Scientist: What surface does this nanobody cover?

Colleague: A patch on an IS1595 family transposase from Bacteroidota, an enzyme class that moves DNA segments; the chain shown may be one domain of it. The patch joins an arginine-rich helix, parts of two further helices and the loops beside them. Both the structures and the outcomes we discuss come from computation, not measurement, so every statement about binding is a prediction.

Scientist: Here are the starting sequences, each numbered straight along its chain.

Target: MFQGISASEFRRRFETDHDCRHFLHQSKWGTGYKCRRCGHGQFWKGRTALHARCKNCDYDESVTAYTIFHKSHMRLVKAFAITYQLTRVEEVSALQLAGLFRINFQSALLMKKKVIGVYELASGRKICGPKIRPLKIVV

Starting nanobody: EVKLVESGGGLVQPGGSLRLSCAASGSISSLNIMGWYRQTPGKQRDLVADIFTGGGTFYGDSVKGRFTISRDNTKNTVYLQMNSLKPEDTAVYYCYGERSLYDEYWGQGTQVTVSS

Folding the sequences together gives this model.
């Protein structure tokens, strides 16, 4: 997901929640759209400019749907920053994340579990050893 | 505070090799990632290679198989062995260190020129 992106490049690319939503839009549909309900390959703008509404069946999908960021309690830019940190450090505790990002422990723990769960599904094993990850955030 | 100083750049013929070094002043044991980026005029810096504290590596697609990054924590130094160099490898090469999202370090850069 954030491979090959320096800390300053990450901060520049993801300054606002809109930047994060745009990134998710390109990640999900930039190389092709497929409606989850009917399989059609074309969409309109949905409820907002960053939703995709199927041209065939009108199914309207938000940019965060089917991602680790769906219905997050924290700002999307902060959730992205935590995800970045988790992909760049070999081992980090939820307590360390809470301190670094100034969030409560339970929020840090939940976000860590979401990111690690996606990595383990993609790799077939727990996160340990080298932290070079082809993280897929779309489920 | 960590300061990063690159060396080993220069002029080399196509197909040749160079070895870049990045010496750190201060402890690199607290840096989770060290690496190399390169930049040509008018373009953004591109990843060349990263190395993690645990020894894991990641390479940009254009250098994979030709370049090797290594780390010597006892010497506080990161190396980039560049083999089979091509004219498109011509750039300023920057050493990079990262402790966290908010704590990164850059060297001043060293010029690598691949030309006959």
């Amino acid at each position: 997901m954030f491979q090959g992106i320096s800390a300053s490049e990450f901060r520049r690319r993801f300054e606002t929640d809109h930047d994060c939503r745009h990134f998710l839009h390109q990640s999900k549909w930039g190389t092709g759209y497929k409606c989850r309900r009917c399989g059609h390959g074309q969409f309109w703008k949905g409820r907002t400019a960053l939703h995709a509404r199927c041209k065939n069946c009108d199914y309207d999908e938000s940019v965060t749907a089917y991602t680790i960021f769906h219905k997050s309690h924290m700002r999307l830019v902060k959730a992205f920053a935590i995800t970045y940190q988790l992909t760049r450090v070999e081992e980090v505790s939820a307590l360390q994340l809470a301190g670094l990002f100034r969030i409560n422990f339970q929020s840090a723990l939940l976000m860590k579990k979401k990111v690690i769960g996606v990595y383990e599904l993609a790799s077939g094993r727990k996160i340990c050893g080298p932290k070079i990850r082809p993280l897929k955030i779309v489920v | 505070e960590v300061k990063l100083v690159e060396s080993g750049g220069g002029l080399v013929q196509p197909g040749g090799s160079l070895r870049l070094s990045c010496a750190a002043s201060g402890s690199i044991s607290s840096l989770n990632i060290m690496g190399w980026y390169r930049q040509t005029p008018g373009k953004q810096r591109d990843l060349v290679a990263d190395i993690f504290t645990g020894g894991g590596t990641f390479y940009g697609d254009s250098v994979k198989g030709r370049f090797t990054i290594s780390r010597d924590n006892t010497k506080n130094t990161v190396y980039l062995q560049m083999n089979s160099l091509k004219p498109e490898d011509t750039a300023v090469y920057y050493c990079y260190g990262e402790r966290s999202l908010y704590d990164e370090y850059w060297g001043q850069g060293t010029q690598v020129t691949v030309s006959s």

What holds them together?

Colleague: CDR3 does much of the work. The binder's Leu101 sits among the target's Ala7, Phe10, Arg11, Ala81 and Tyr84, while its Glu98 and Glu104 pair with the target's Arg88 and Arg11. CDR2 adds Asp50, also paired with Arg88, and Phe52 and Phe58. This design is the first reference.

Scientist: Round 1 is Asn32→Phe, in CDR1. The asparagine rests against the target's Val89. What happens?

Colleague: It ranks far worse, so the reference stays. The model no longer places residue 32 with confidence. Phenylalanine is bulkier and lacks asparagine's polar group; either difference may be the trouble.

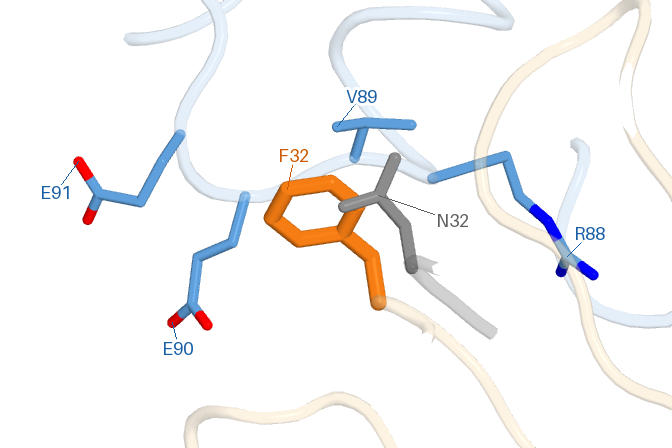
Close-up of Asn32→Phe near the target's Arg88, Val89 and Glu90, with the old side chain gray, the new one orange and the target's residues blue. Only one of the repeated predictions is pictured each time, with dashes for its possible hydrogen bonds; the text goes by what most predictions agree on, which may be fewer bonds.

Scientist: Round 2 is Gly54→Lys, in CDR2. The glycine's backbone hydrogen-bonds to the target's Glu90. Does a long, charged side chain change the ranking?

Colleague: Hardly: predicted affinity is about level, and the swap isn't carried forward. The backbone bond survives, and the lysine also lies along Glu90 and forms a salt bridge with the target's Glu91. Perhaps the new attraction is offset by the cost of pulling exposed charges out of water.

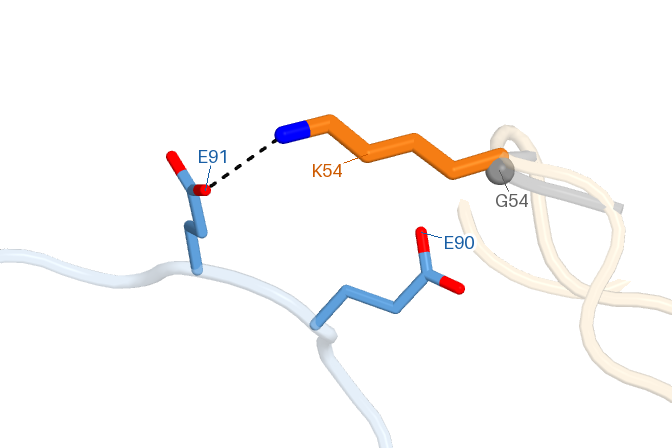
Close-up of Gly54→Lys beside the target's Glu90 and Glu91.

Scientist: Round 3 pairs Gly56→Ser in CDR2 with Glu104→Asp in CDR3. Gly56 only grazes the target's Pro130 and Ile132. Glu104 has a salt bridge with the target's Arg11, hydrogen bonds to Ser8 and contact with Ala7. How does the pair fare?

Colleague: It ranks better and becomes the reference. Ser56 now rests on Pro130, and Asp104 keeps its salt bridge with Arg11, though not the bonds to Ser8. Elsewhere, Asp50 loses its pairing with Arg88. Retaining the negative charge opposite Arg11 probably matters, but the pair can't tell us which swap brings the gain.

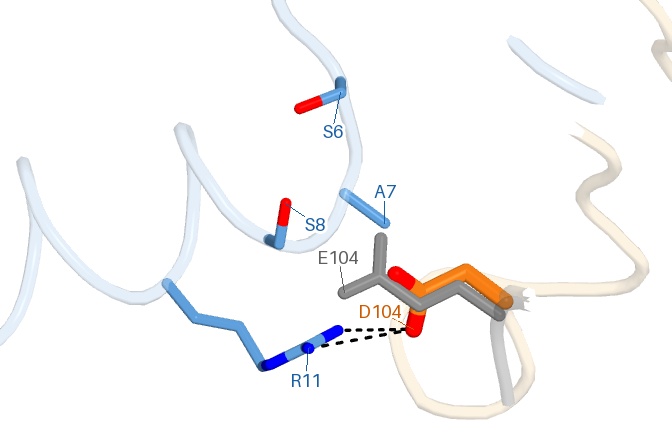
Close-up of Glu104→Asp near the target's Ala7, Ser8 and Arg11.

Scientist: Round 4 is Ser56→Trp+Tyr96→Asn. Ser56 touches the target's Pro130; Tyr96, in CDR3, lies on the target's Ser6 and hydrogen-bonds to the backbone of Ala7. What do the predictions say?

Colleague: The modelled interface deteriorates, and the reference is unchanged. Trp56 moves onto the target's Arg133, while Asn96 finds no steady partner. The likeliest cost is losing the tyrosine's broad ring and its hydrogen bond, though the tryptophan could share the blame.

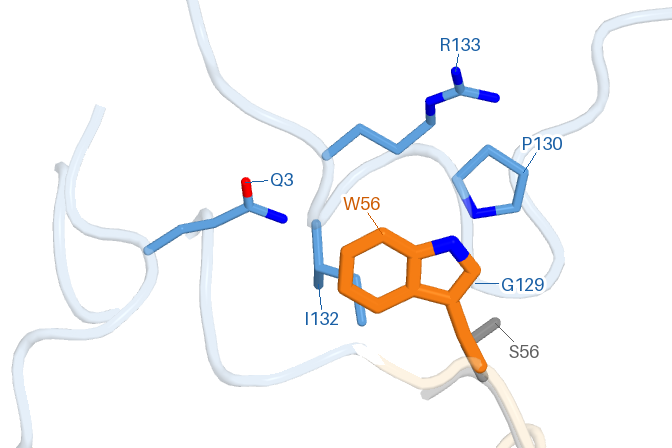
Close-up of Ser56→Trp near the target's Pro130, Ile132 and Arg133.

Scientist: Round 5 is Glu98→Leu+Leu101→Phe, both in CDR3. Glu98 pairs with the target's Arg88 and hydrogen-bonds to Tyr84. Leu101 fills the pocket around Ala7, Phe10, Ala81 and Tyr84, and its backbone bonds to Arg11 and Gln85. Is this expected to help?

Colleague: It is expected to hurt badly, and the swaps are dropped. The whole binder shifts in the model. Leu98 has only glancing contact, and Phe101 still reaches Phe10, Ala81 and Tyr84 but loses the backbone bond to Gln85. An uncharged leucine can't answer Arg88, which may explain part of the fall; the phenylalanine's share is unknown.

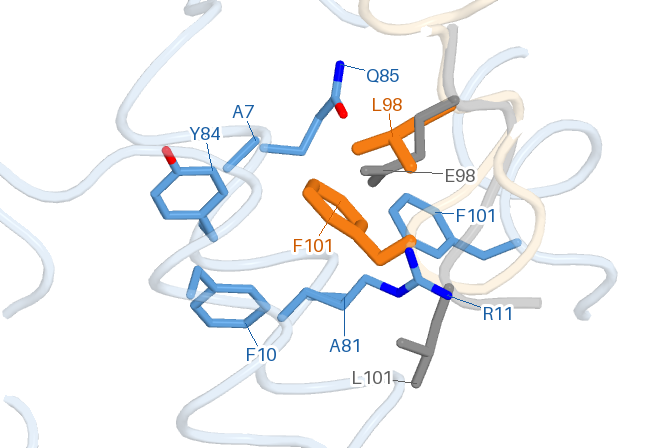
Close-up of Glu98→Leu+Leu101→Phe around the target's Phe10, Tyr84 and Gln85, with the old binder laid onto the new pose.

Scientist: Round 6 is Phe52→Leu+Leu101→Tyr. Phe52, in CDR2, touches the target's Arg88, Pro130 and Arg133; Leu101 is in that same pocket. Where does it land?

Colleague: Close to even, so the reference holds. Leu52 keeps only a contact with the target's Glu90. Tyr101 retains both backbone bonds and still meets Phe10, Ala81 and Tyr84, adding Arg11 and Phe101. One reading is that the tyrosine's wider contact makes up for the smaller side chain at 52, but the swaps weren't separated.

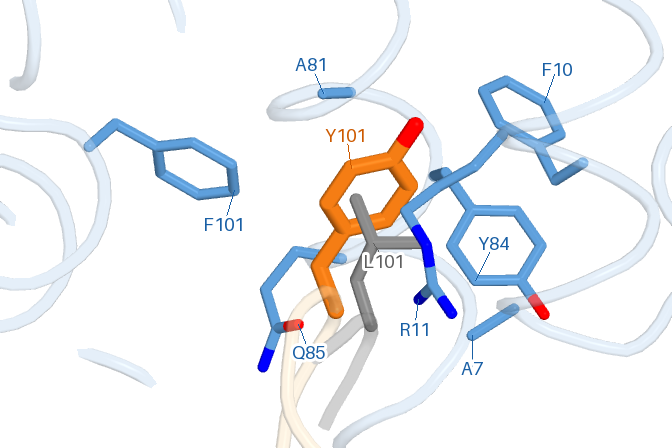
Close-up of Leu101→Tyr among the target's Phe10, Arg11, Ala81, Tyr84 and Phe101.

Scientist: Round 7 is Asn32→Thr+Asp104→Thr. Asn32 touches the target's Val89, and Asp104 pairs with Arg11. What now?

Colleague: It ranks far worse and goes no further. Neither threonine is placed with confidence, so there are no new contacts to interpret. Threonine has no charge to offer Arg11, a plausible cause, but the change at 32 came with it.

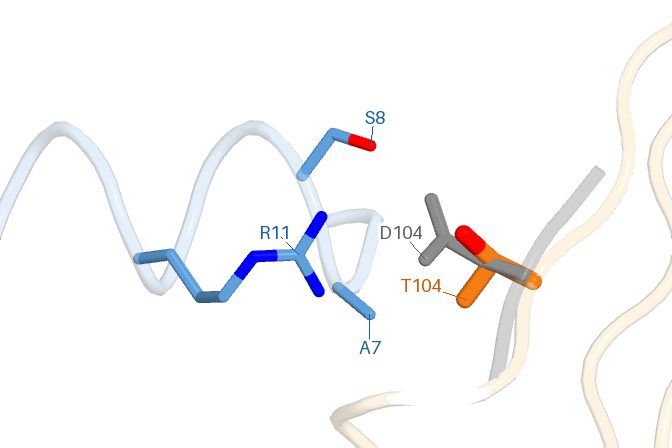
Close-up of Asp104→Thr near the target's Ala7, Ser8 and Arg11.

Scientist: Round 8 is Phe58→Asp+Leu101→Trp. Phe58, at the edge of CDR2, covers the target's Gln3, and Leu101 is the pocket residue again. Better or worse?

Colleague: Much worse by prediction; the reference stands. Neither new side chain has a trustworthy position. Tryptophan may simply be too large for the space leucine fills, though losing the aromatic ring at 58 could hurt as well.

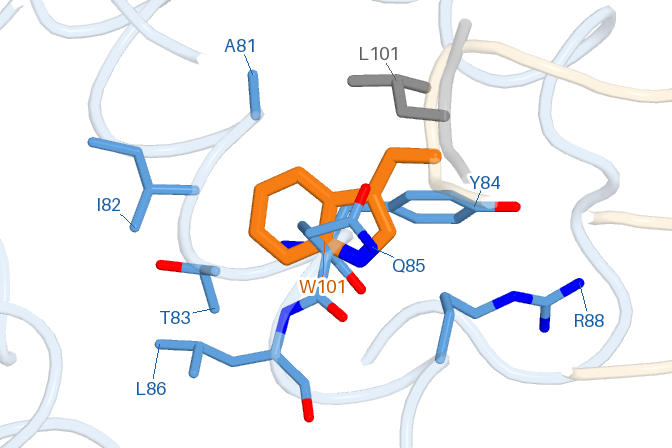
Close-up of Leu101→Trp near the target's Ala81, Tyr84 and Gln85, with the variant laid onto the earlier design's pose.

Scientist: Round 9 is Asp50→Val+Tyr96→Met. In the reference, Asp50 pairs with the target's Arg133, and Tyr96 has its contacts with Ser6 and Ala7. How does it rank?

Colleague: Far worse, so both are set aside. Val50 merely brushes the target's Ile132, and Met96 does little more at Arg88. Together the swaps remove a negative charge facing arginine and a hydrogen-bonding aromatic, and the result can't be divided between them.

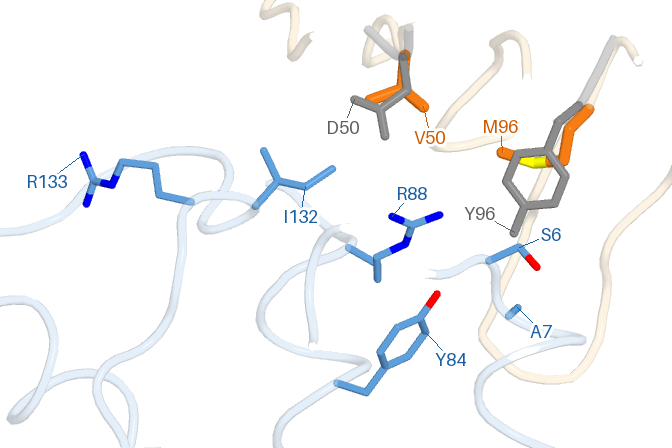
Close-up of Asp50→Val+Tyr96→Met near the target's Ser6, Ala7, Arg88 and Arg133.

Scientist: Round 10 is Asn32→Ser+Leu101→Ser. That trims the residue on the target's Val89 and the one in the pocket. What follows?

Colleague: Predicted affinity is lower, and the reference remains. Ser32 has only light contact with Arg88 and Val89. Ser101 keeps its backbone bonds to Arg11 and Gln85, but its side chain reaches only Tyr84. A small polar residue probably fills that greasy pocket poorly, with the change at 32 a possible contributor.

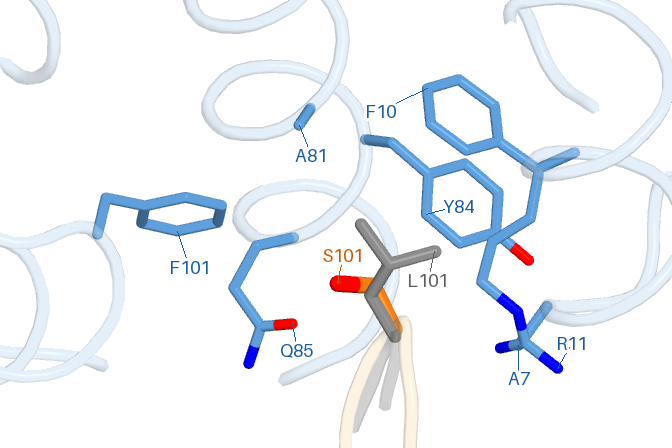
Close-up of Leu101→Ser among the target's Phe10, Ala81, Tyr84 and Gln85.

Scientist: Round 11 is a single swap, Ser100→Asn, in CDR3. The serine only skims the target's Ala7 and Gln85. Does it matter?

Colleague: It does: the design ranks better and becomes the new reference. Asn100 now rests on the target's Leu100, and the binder's Tyr102 reaches that leucine too. Glu98 loses its hydrogen bond to Tyr84. The longer side chain likely helps by covering surface that serine leaves open.

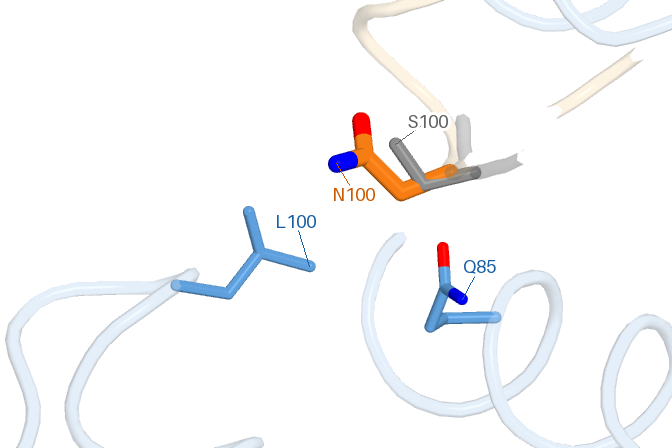
Close-up of Ser100→Asn near the target's Gln85 and Leu100.

Scientist: Round 12 is Phe58→Lys, on its own. The phenylalanine covers the target's Gln3. What does lysine do there?

Colleague: The modelled interface deteriorates, and the swap isn't kept. Lys58 scarcely meets Gln3, Phe52 lets go of the target's Arg133, and Asp50 switches its salt bridge from Arg133 to Arg88. A positive charge near Arg133 is probably unwelcome.

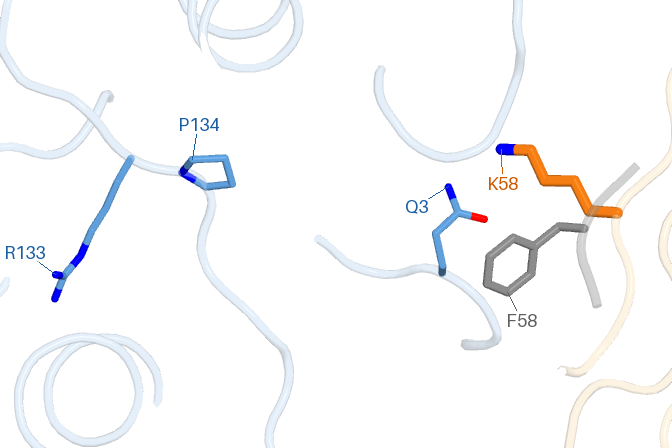
Close-up of Phe58→Lys near the target's Gln3, Arg133 and Pro134.

Scientist: Round 13 is Phe52→Trp+Glu98→Lys. Phe52 touches the target's Arg88, Val89, Glu90 and Arg133, while Glu98 pairs with Arg88. And the outcome?

Colleague: A large drop in the ranking; the reference is untouched. The model gives no reliable position for either residue. Lysine at 98 would put positive charge against Arg88, which probably repels it, but the tryptophan's effect is hidden in the same result.

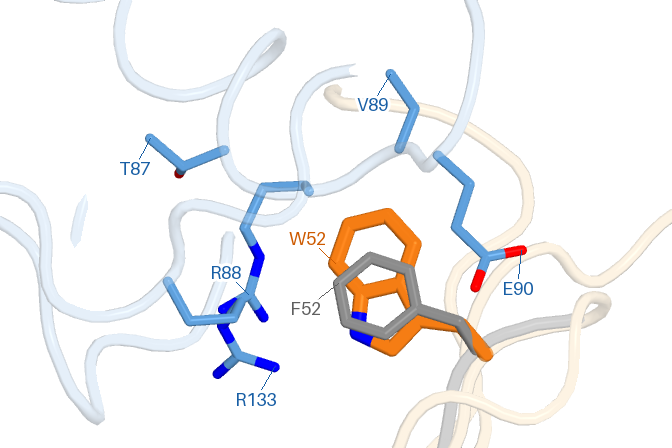
Close-up of Phe52→Trp near the target's Arg88, Val89, Glu90 and Arg133, with the variant laid onto the earlier design's pose.

Scientist: Round 14 is Tyr102→Phe+Asp104→Lys, in CDR3. Tyr102 lies on the target's Arg11, Leu100 and Phe101; Asp104 pairs with Arg11. How does that go?

Colleague: It is expected to hurt severely, so neither swap is adopted. Both positions become uncertain in the model. Reversing the charge opposite Arg11 is the likelier culprit, since phenylalanine keeps the ring, but that remains an inference.

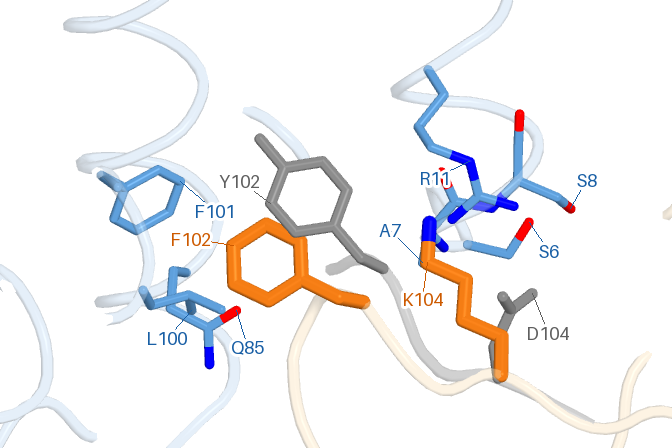
Close-up of Tyr102→Phe+Asp104→Lys near the target's Arg11, Leu100 and Phe101, with the variant laid onto the earlier design's pose.

Scientist: Round 15 is Asn32→Ala+Asp104→Ser. The old contacts are the familiar ones, Val89 for Asn32 and Ala7 and Arg11 for Asp104. Does the pair hold up?

Colleague: No, it ranks far worse, and the reference stays put. Ala32 still touches Val89, but Ser104 only grazes Ala7 and Arg11. The missing salt bridge with Arg11 is the clearest loss, though the alanine may add to it.

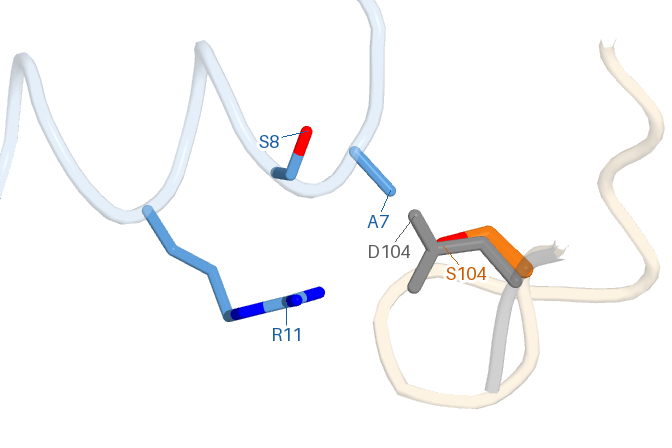
Close-up of Asp104→Ser near the target's Ala7, Ser8 and Arg11.

Scientist: Round 16 is Ile33→Val+Leu101→Val. Ile33, in CDR1, touches the target's Arg88. Leu101 meets Phe10, Ala81, Tyr84 and Phe101 in the pocket, plus Ala7. What does trimming both do?

Colleague: The modelled interface improves, and this pair becomes the reference. Val33 stays on Arg88. Val101 keeps the pocket and both backbone bonds, giving up only Ala7. Asp50 and Glu98 regain polar contacts with Arg88 and Tyr84 respectively, and Asp104 bonds to Ser8's backbone. Valine may fit with less crowding, but the contacts don't show which swap matters.

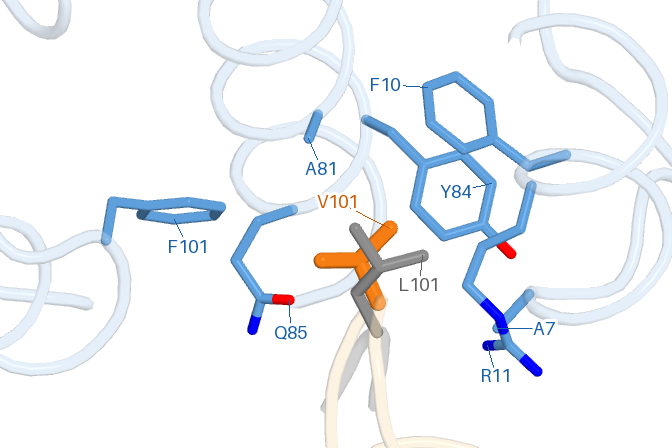
Close-up of Leu101→Val among the target's Phe10, Ala81, Tyr84 and Phe101.

Scientist: Round 17 is Asn32→Tyr+Val101→Phe. Asn32 touches the target's Val89, and Val101 sits in the pocket. What is predicted?

Colleague: A much poorer binder, so the reference survives. Neither aromatic is placed with confidence. Extra bulk at one or both sites is a reasonable suspect.

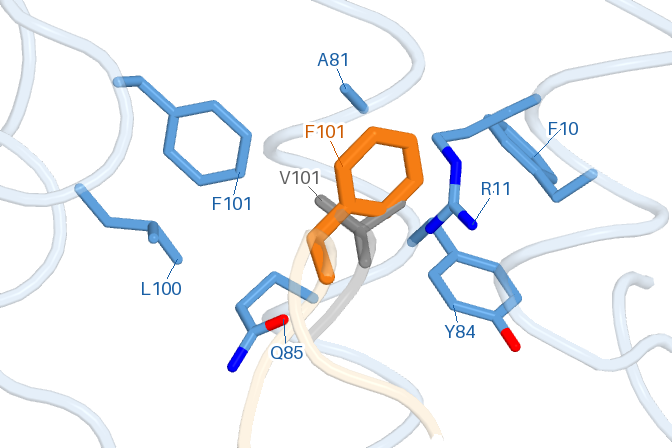
Close-up of Val101→Phe near the target's Phe10, Ala81, Tyr84 and Phe101.

Scientist: Which design is best overall, then?

Colleague: The reference from round 16, which ranks far better than the start. It carries Ile33→Val+Gly56→Ser+Ser100→Asn+Leu101→Val+Glu104→Asp.

Final nanobody: EVKLVESGGGLVQPGGSLRLSCAASGSISSLNVMGWYRQTPGKQRDLVADIFTGGSTFYGDSVKGRFTISRDNTKNTVYLQMNSLKPEDTAVYYCYGERNVYDDYWGQGTQVTVSS

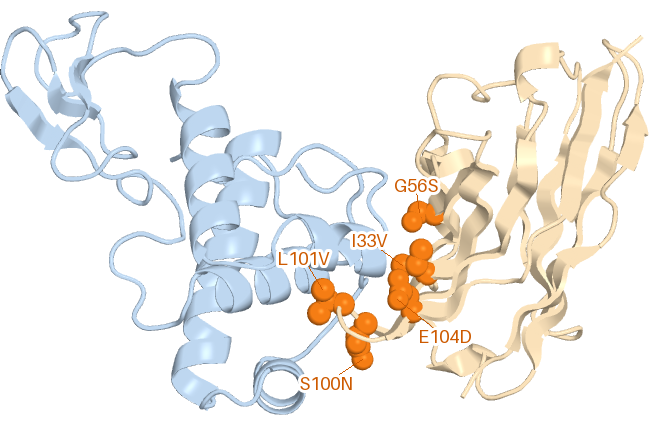
The whole final complex, with the target pale blue, the binder pale orange and the side chains that differ from the start shown as orange spheres.

Scientist: So what does this target want from a binder?

Colleague: Above all, the predictions favor negative charge facing its arginines. Keep acid at binder position 104 for Arg11: aspartate serves well, and threonine, serine and lysine all appear in designs that fall far behind. Keep Glu98 for Arg88, and Asp50 for Arg88 or Arg133, though their replacements were only tried alongside other swaps.

At 101, the pocket favors a compact, greasy side chain. Valine is in the best design, tyrosine came out level in its pair, and serine, phenylalanine and tryptophan sat in losing pairs. Keep Tyr96 for Ser6 and Ala7, with the same caution about paired swaps.

Two single swaps give firmer guidance: asparagine at 100 to reach Leu100, and phenylalanine rather than lysine at 58. Asn32 is also best left alone: phenylalanine fails there by itself, and every other replacement was in a losing pair. Position 54 tolerates lysine without gaining from it.

Avoid adding positive charge beside the arginines, or bulk where a small side chain already fits.